# A helical minibinder for the arginine decarboxylase AaxB

The binder covered a patch of strands and loops on the bacterial pyruvoyl-dependent arginine decarboxylase AaxB, where aliphatic and aromatic side chains lay beside exposed backbone. Two helices of the 67-residue design faced this surface.

Target sequence: MYALPNLVILVNGAAEGETELTAFDNALRKAGIGDLNLIRVSSIVPPGARVSPMPKIPRGSLTPAAYAKAVSSCPGQRIAACVGAGITPEGGVLMEASGACSAAELEERVRRMVEEAMHARGFLEYDLHLASAEHVVERVGSAVAAAVLWHDGATDERDVSKGGGK

Starting binder: QRLTREEKKEEFEELKGMVENLLELYAEELEEAGGDEEKRREIEKDMKLNMEIGAYYLKEKYPEFLQ

All structures and shifts in binding came from computational assessment of predicted interfaces, not from measurement. Each trial altered the incumbent, the best design up to that point. Residues belong to the binder unless marked as the target's.

## The central patch and its surroundings

Trial 1 examined glutamate in place of Val19, glutamine in place of Asn50 and arginine in place of Glu52. Predicted binding was greatly diminished. Val19 had grazed target Leu62, Asn50 had hydrogen-bonded to that residue's backbone, and Glu52 had rested against target Tyr2. The variant could not be placed reliably, and no single change could be blamed.

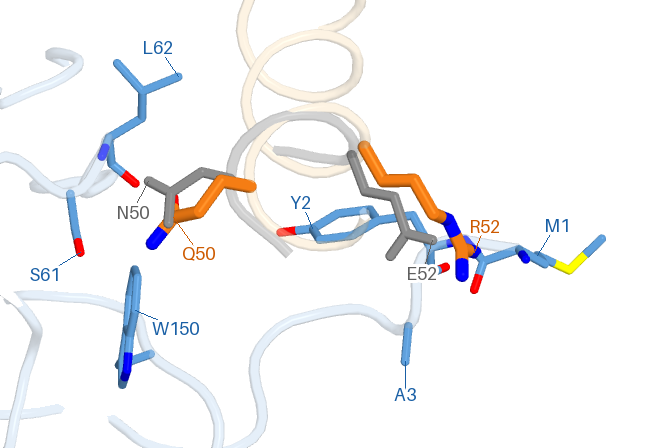
Glutamine at 50 and arginine at 52, overlaid on the earlier pose near target Tyr2, Ser61 and Leu62, with old side chains gray, new ones orange and target residues blue. Dashes in these pictures mark polar contacts in a single prediction; some don't hold up in repeat predictions, and the text doesn't count them.

Trial 2 entered aspartate in place of Glu52; relative to the incumbent, modelled binding persisted about unchanged. The shorter acid still reached target Tyr2, and the starting design was retained.

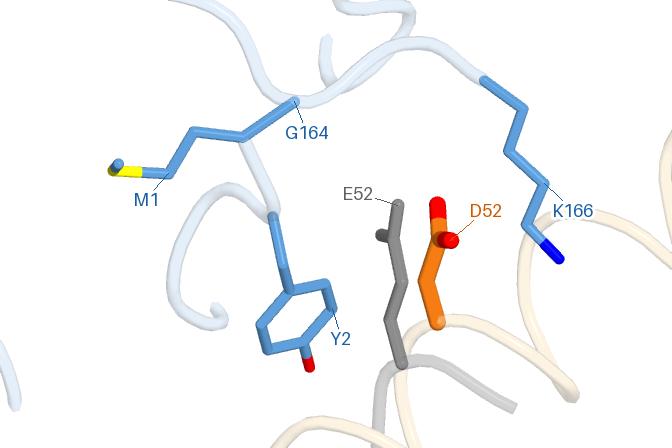
Aspartate at 52, with target Met1 and Tyr2.

Trial 3, with glutamine in place of Leu22, methionine in place of Lys45, serine in place of Glu52 and tyrosine in place of Gly54, was annotated as strongly affinity-reducing in prediction. No dependable complex emerged. Leu22 had lain against target Leu62 and Gly54 had skimmed it, so added polarity or bulk there may have contributed.

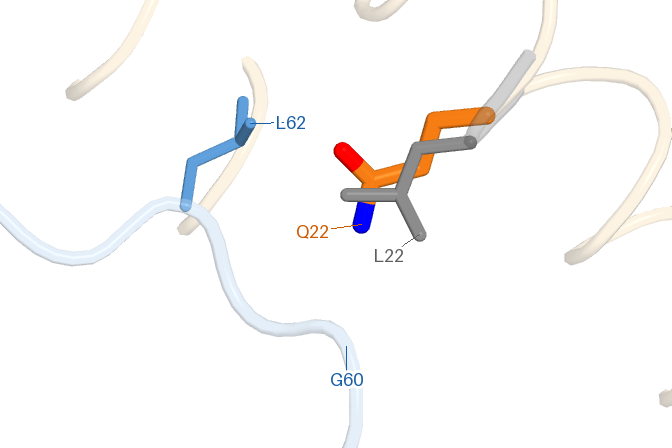
Glutamine at 22, overlaid on the earlier pose near target Gly60 and Leu62.

Trial 4 examined arginine in place of Leu15. Computed binding was sharply diminished. Leucine had made a hydrophobic contact with target Ile39, whereas the variant's position was uncertain. A long, charged side chain probably suited that nonpolar partner poorly.

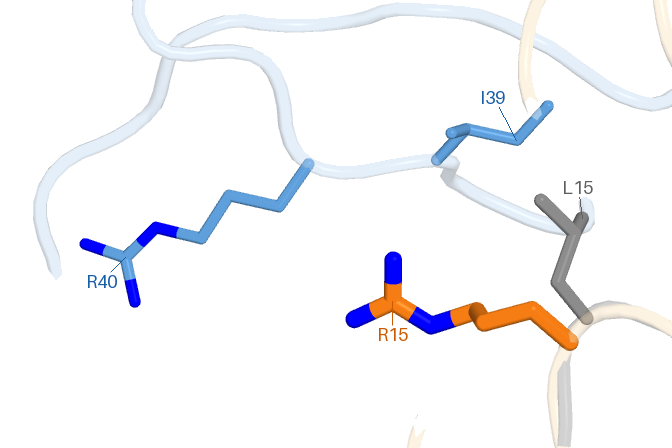
Arginine at 15, overlaid on the earlier pose near target Ile39 and Arg40.

Trial 5 entered lysine in place of Glu38; predicted binding stayed about level with the incumbent's. Neither side chain consistently touched the target, and the charge reversal was not kept.

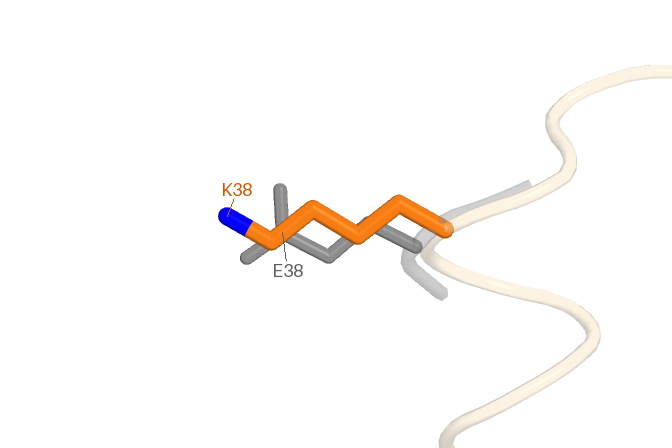
Lysine at 38, with no target residue close enough to draw.

Trial 6, with arginine in place of Leu25, was predicted to be affinity-enhancing. Neither residue held a steady contact with the target in this comparison, so the contacts left the gain unexplained. The Arg25 design became the incumbent.

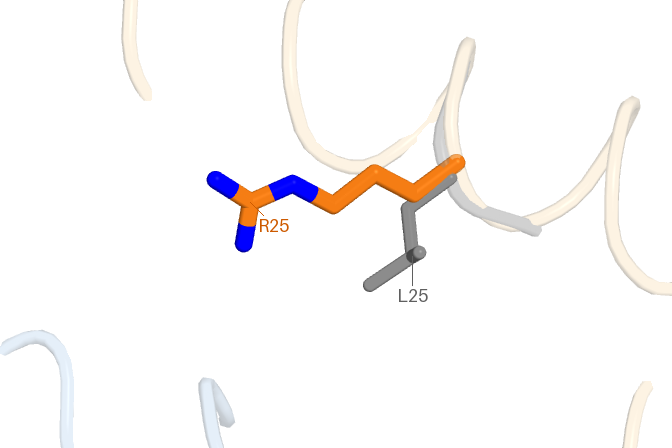
Arginine at 25, with no target residue within drawing range.

Trial 7 examined aspartate in place of Asn50. Expected binding was greatly diminished. Asparagine had sat against target Ser61 and hydrogen-bonded to the backbone of target Leu62; the variant found no reliable placement. Aspartate has nearly the same shape but is charged and lacks the amide's hydrogen-bond donor, which suggested that the site needed the neutral amide.

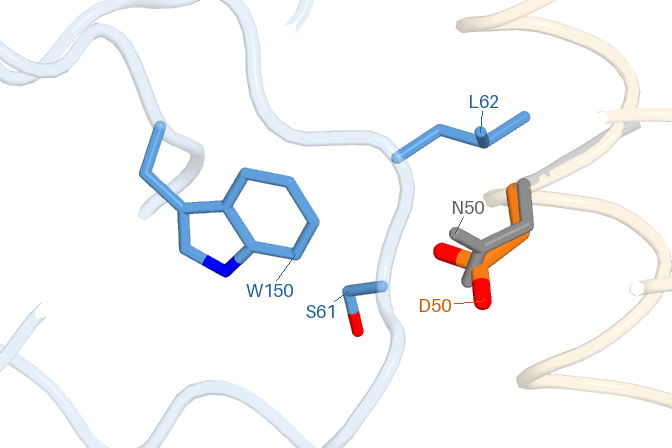
Aspartate at 50, overlaid on the earlier pose near target Ser61, Leu62 and Trp150.

## The second helix and the target's two ends

Trial 8 entered aspartate in place of Glu42, tyrosine in place of Lys45 and valine in place of Tyr56; against the incumbent, modelled binding deteriorated severely. Glu42 had lacked a steady partner, but Lys45 had formed a salt bridge with target Asp156, and Tyr56 had covered target Tyr2 and Leu4. Losing the charge or the ring might explain why no convincing complex formed.

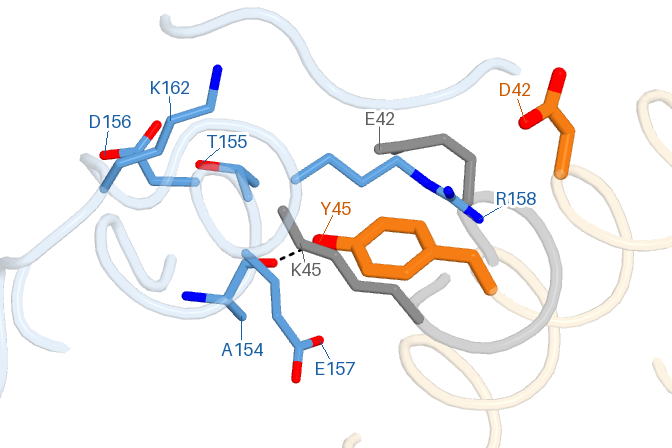
Tyrosine at 45 and aspartate at 42, with target Asp156, Glu157 and Arg158.

Trial 9, with aspartate in place of both Glu42 and Glu52, methionine in place of Tyr56 and leucine in place of Lys61, was computed to be affinity-reducing. Met56 kept target Tyr2 but lost target Leu4, and Leu61 gave up the hydrogen bond to the backbone of target Arg40. Asp52 only brushed the target, while Asp42 stayed clear. Leu49 also exchanged target His151 for target Tyr2 and Ala154.

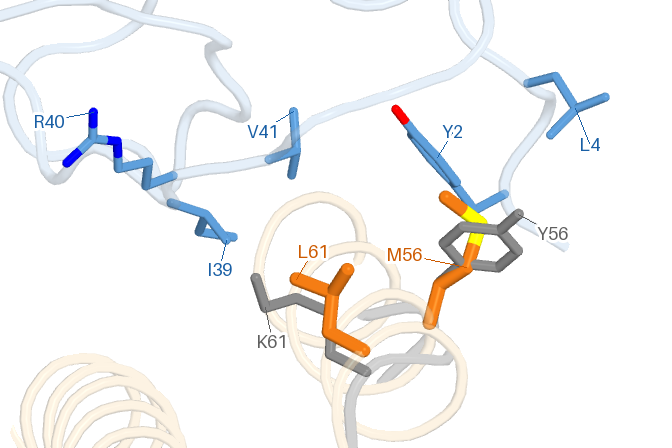
Methionine at 56 and leucine at 61, with target Tyr2, Leu4 and Arg40.

Trial 10 examined lysine in place of Glu42, glutamate in place of Asp46 and aspartate in place of Glu52. Predicted binding was greatly enhanced. Position 42, previously unengaged, now met target Glu157 and Arg158 and hydrogen-bonded to the former's backbone. Glu46 kept target Pro58 and formed a salt bridge with target Arg158, despite the like charge of target Asp156 nearby. Asp52 stayed against target Tyr2.

Further salt bridges joined Glu29 to target Arg158 and Arg41 to target Glu157, although Arg25 lay near the positive target Arg158 and Ile53 lost target Pro64. Better charge pairing with the target's tail was a plausible cause, and all three changes were carried forward.

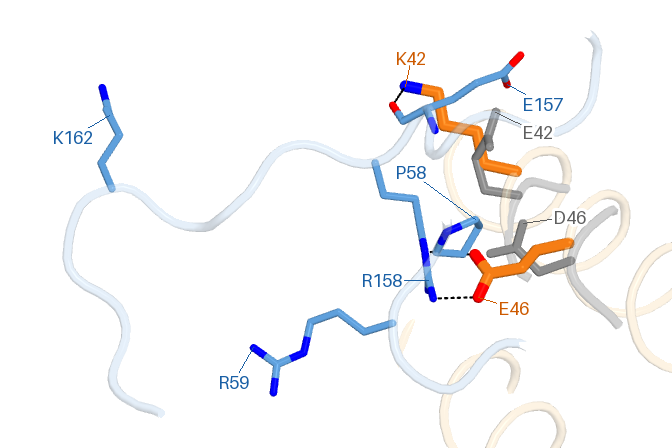
Glutamate at 46 and lysine at 42, with target Pro58, Glu157 and Arg158.

Trial 11 entered isoleucine in place of Glu29, serine in place of Glu46 and histidine in place of Lys61; relative to the new incumbent, computed binding deteriorated steeply. Both salt bridges to target Arg158 vanished, as did the bond to the backbone of target Arg40. Arg41 lost its bridge, and Arg25 lost a hydrogen bond it had by then formed with the backbone of target Arg59. New nonpolar contacts, including Ile29 with target Val160, apparently could not compensate.

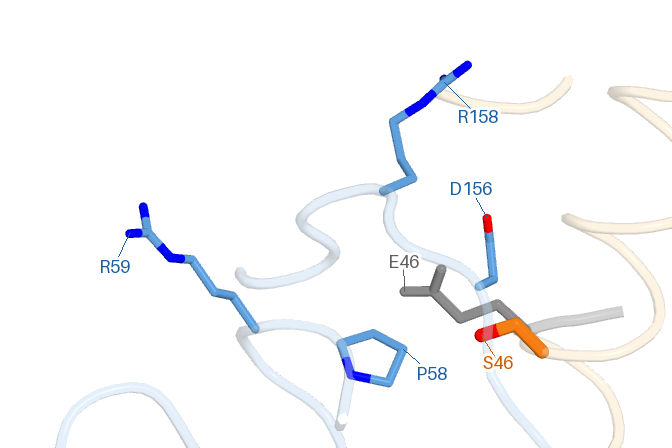
Serine at 46, with target Pro58, Asp156 and Arg158.

Trial 12, with histidine in place of Tyr56, was annotated as affinity-reducing in prediction. Both rings leaned on target Tyr2, and Tyr57 even gained a hydrogen bond to it, so the contacts did not account for the decline.

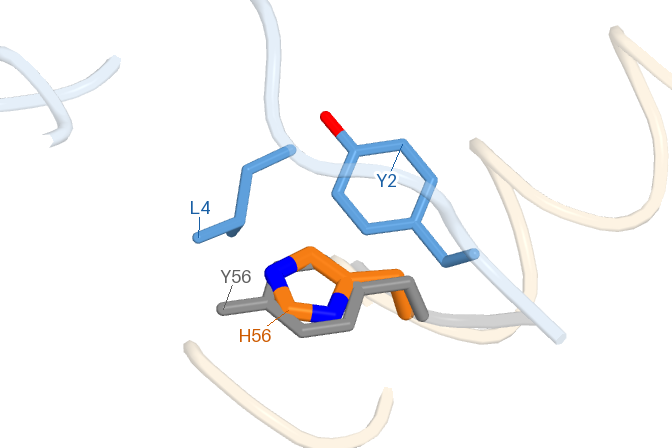
Histidine at 56, with target Tyr2 and Leu4.

Trial 13 examined threonine in place of Arg41, methionine in place of Ile53 and alanine in place of Tyr56. Modelled binding was greatly diminished. Arg41 had paired with target Glu157, Ile53 had nestled among target Tyr2, Leu62 and Trp150, and Tyr56 had flanked target Tyr2. With all three altered, the binder had no trustworthy placement.

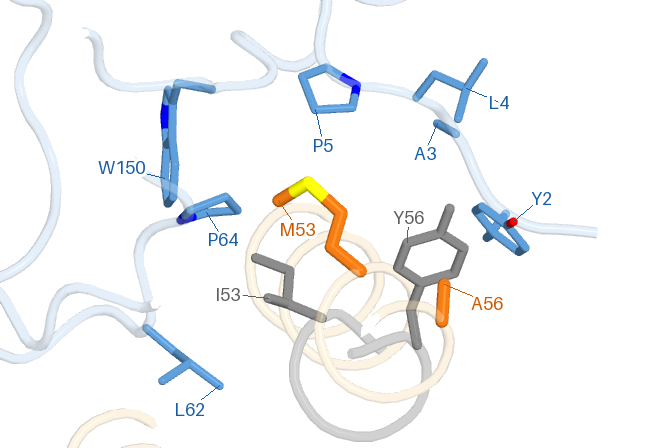
Methionine at 53 and alanine at 56, with target Tyr2, Leu62 and Trp150.

## The rim around target Pro58, Ala154 and Glu157

Trial 14 entered glutamate in place of Ile43; predicted binding fell far below the incumbent's. Isoleucine had lain against target Arg158, but glutamate found no lasting contact, and the salt bridges from Glu29 and Arg41 disappeared. The nonpolar side chain may have helped position the target's tail.

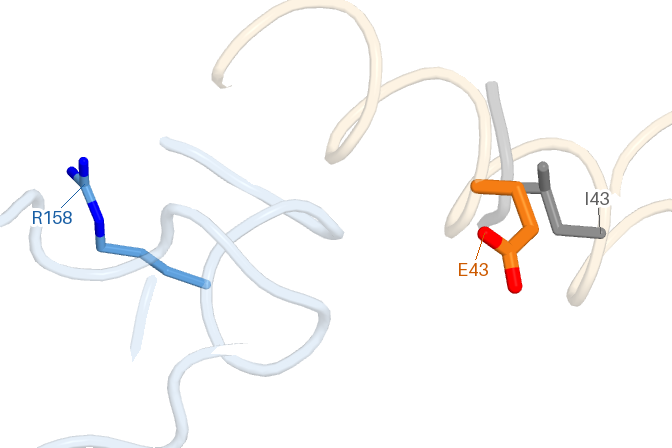
Glutamate at 43, with target Arg158.

Trial 15, with tyrosine in place of both Leu22 and Glu29 and arginine in place of Lys45, was computed to be strongly affinity-reducing. Tyr22 lost target Leu62 and merely grazed target Gly60, while Tyr29 lost the bridge to target Arg158. Arg45 touched target Glu157 without the salt bridge lysine had made there. Arg25 and Arg41 also lost their polar links.

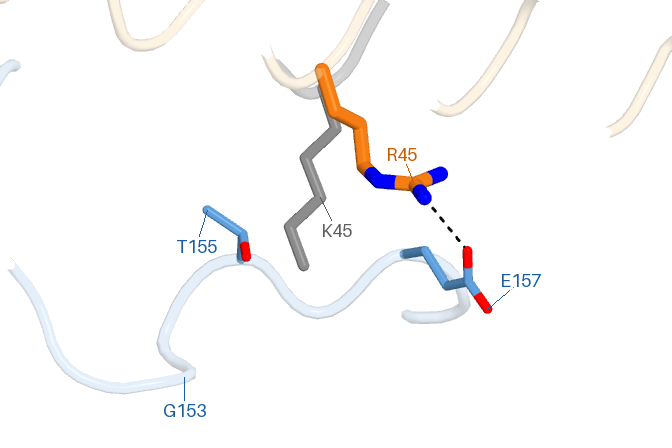
Arginine at 45, with target Gly153, Thr155 and Glu157.

Trial 16 examined leucine in place of Lys9, valine in place of Lys16, methionine in place of Leu49 and histidine in place of Tyr56. Predicted binding was enhanced. Met49 retained target Trp150 and Ala154 and also reached target Pro58, while positions 9 and 16 remained without steady contacts. His56 stayed on target Tyr2, to which Tyr57 gained a hydrogen bond, and Asp52 left that ring to bond with the backbone of target Met1.

Since histidine alone had been unfavorable, methionine's reach was a plausible contributor, though this trial did not isolate it. All four changes passed into the incumbent.

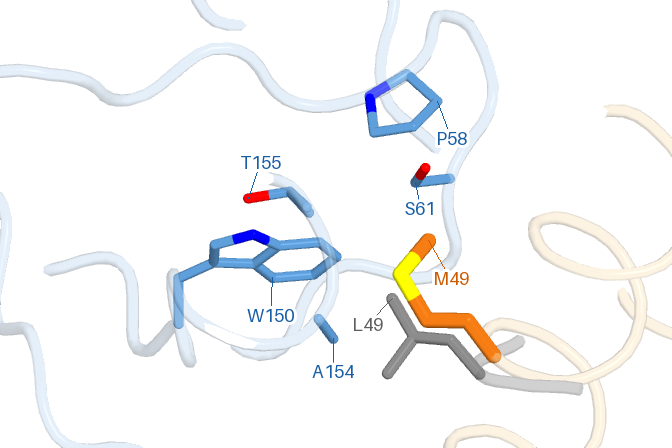
Methionine at 49, with target Pro58, Trp150 and Ala154.

Trial 17 entered valine in place of Met49; relative to the incumbent, expected binding deteriorated. Valine kept target Ala154 but lost target Pro58 and Trp150, probably being too short to span the site.

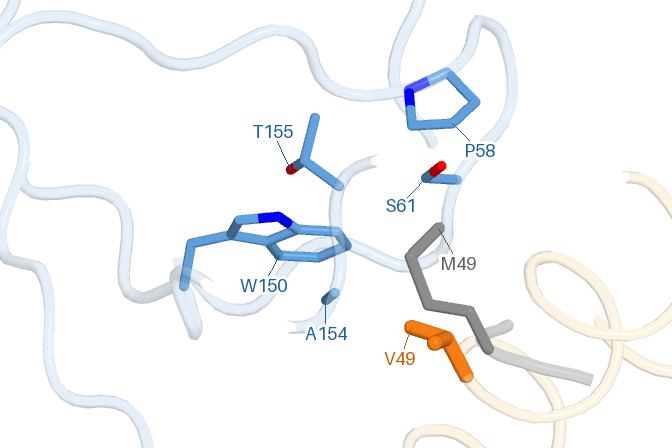
Valine at 49, with target Pro58, Trp150 and Ala154.

Trial 18, with arginine in place of Lys45, was predicted to be affinity-reducing. Contact with target Glu157 survived, but the salt bridge did not. Because the charge was conserved, side-chain geometry seemed the likelier cause.

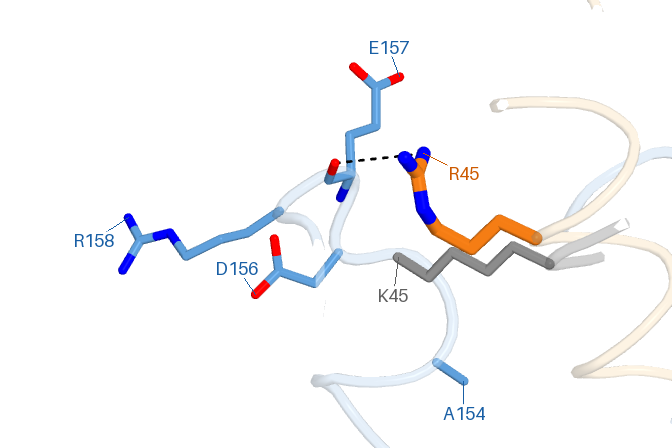
Arginine at 45, with target Asp156, Glu157 and Arg158.

## The interface as a whole

The best design came from trial 16, with a confidently modelled interface and far better predicted binding than the start. Its accumulated changes were Leu9, Val16, Arg25, Lys42, Glu46, Met49, Asp52 and His56.

Final binder: QRLTREEKLEEFEELVGMVENLLERYAEELEEAGGDEEKRRKIEKEMKMNMDIGAHYLKEKYPEFLQ

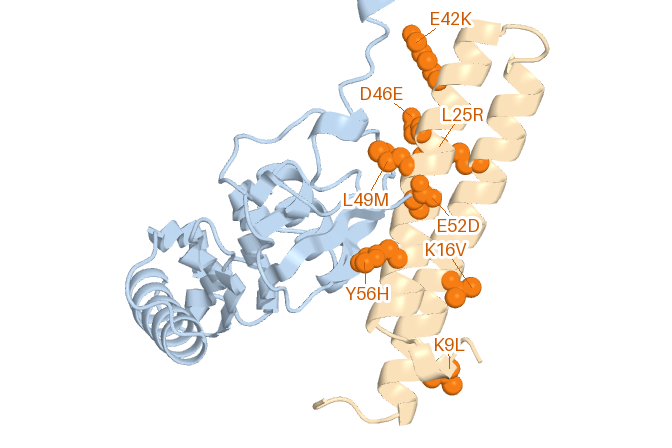
The final complex, with the target pale blue, the binder pale orange and side chains that differ from the start as orange spheres.

The predictions favored a nonpolar center: Leu15 on target Ile39, Met18 and Leu22 on target Leu62, Ile53 among target Tyr2, Leu62 and Trp150, and a long hydrophobic residue at 49. Tyr57 covered target Tyr2, Ile39, Val41 and Pro64, although neither it nor Met18 was varied. Around this center, the favored designs bonded to target backbone through a neutral amide at 50, arginine at 25 and lysine at 61, and kept a ring at 56.

Toward the target's tail, the predictions favored lysine at 45, isoleucine at 43 and complementary charges such as Lys42 with Glu46, although contacts with target Arg158 were not among those of the final interface. They argued against arginine at 15 or 45, an acid at 43 or 50, and a short side chain at 49.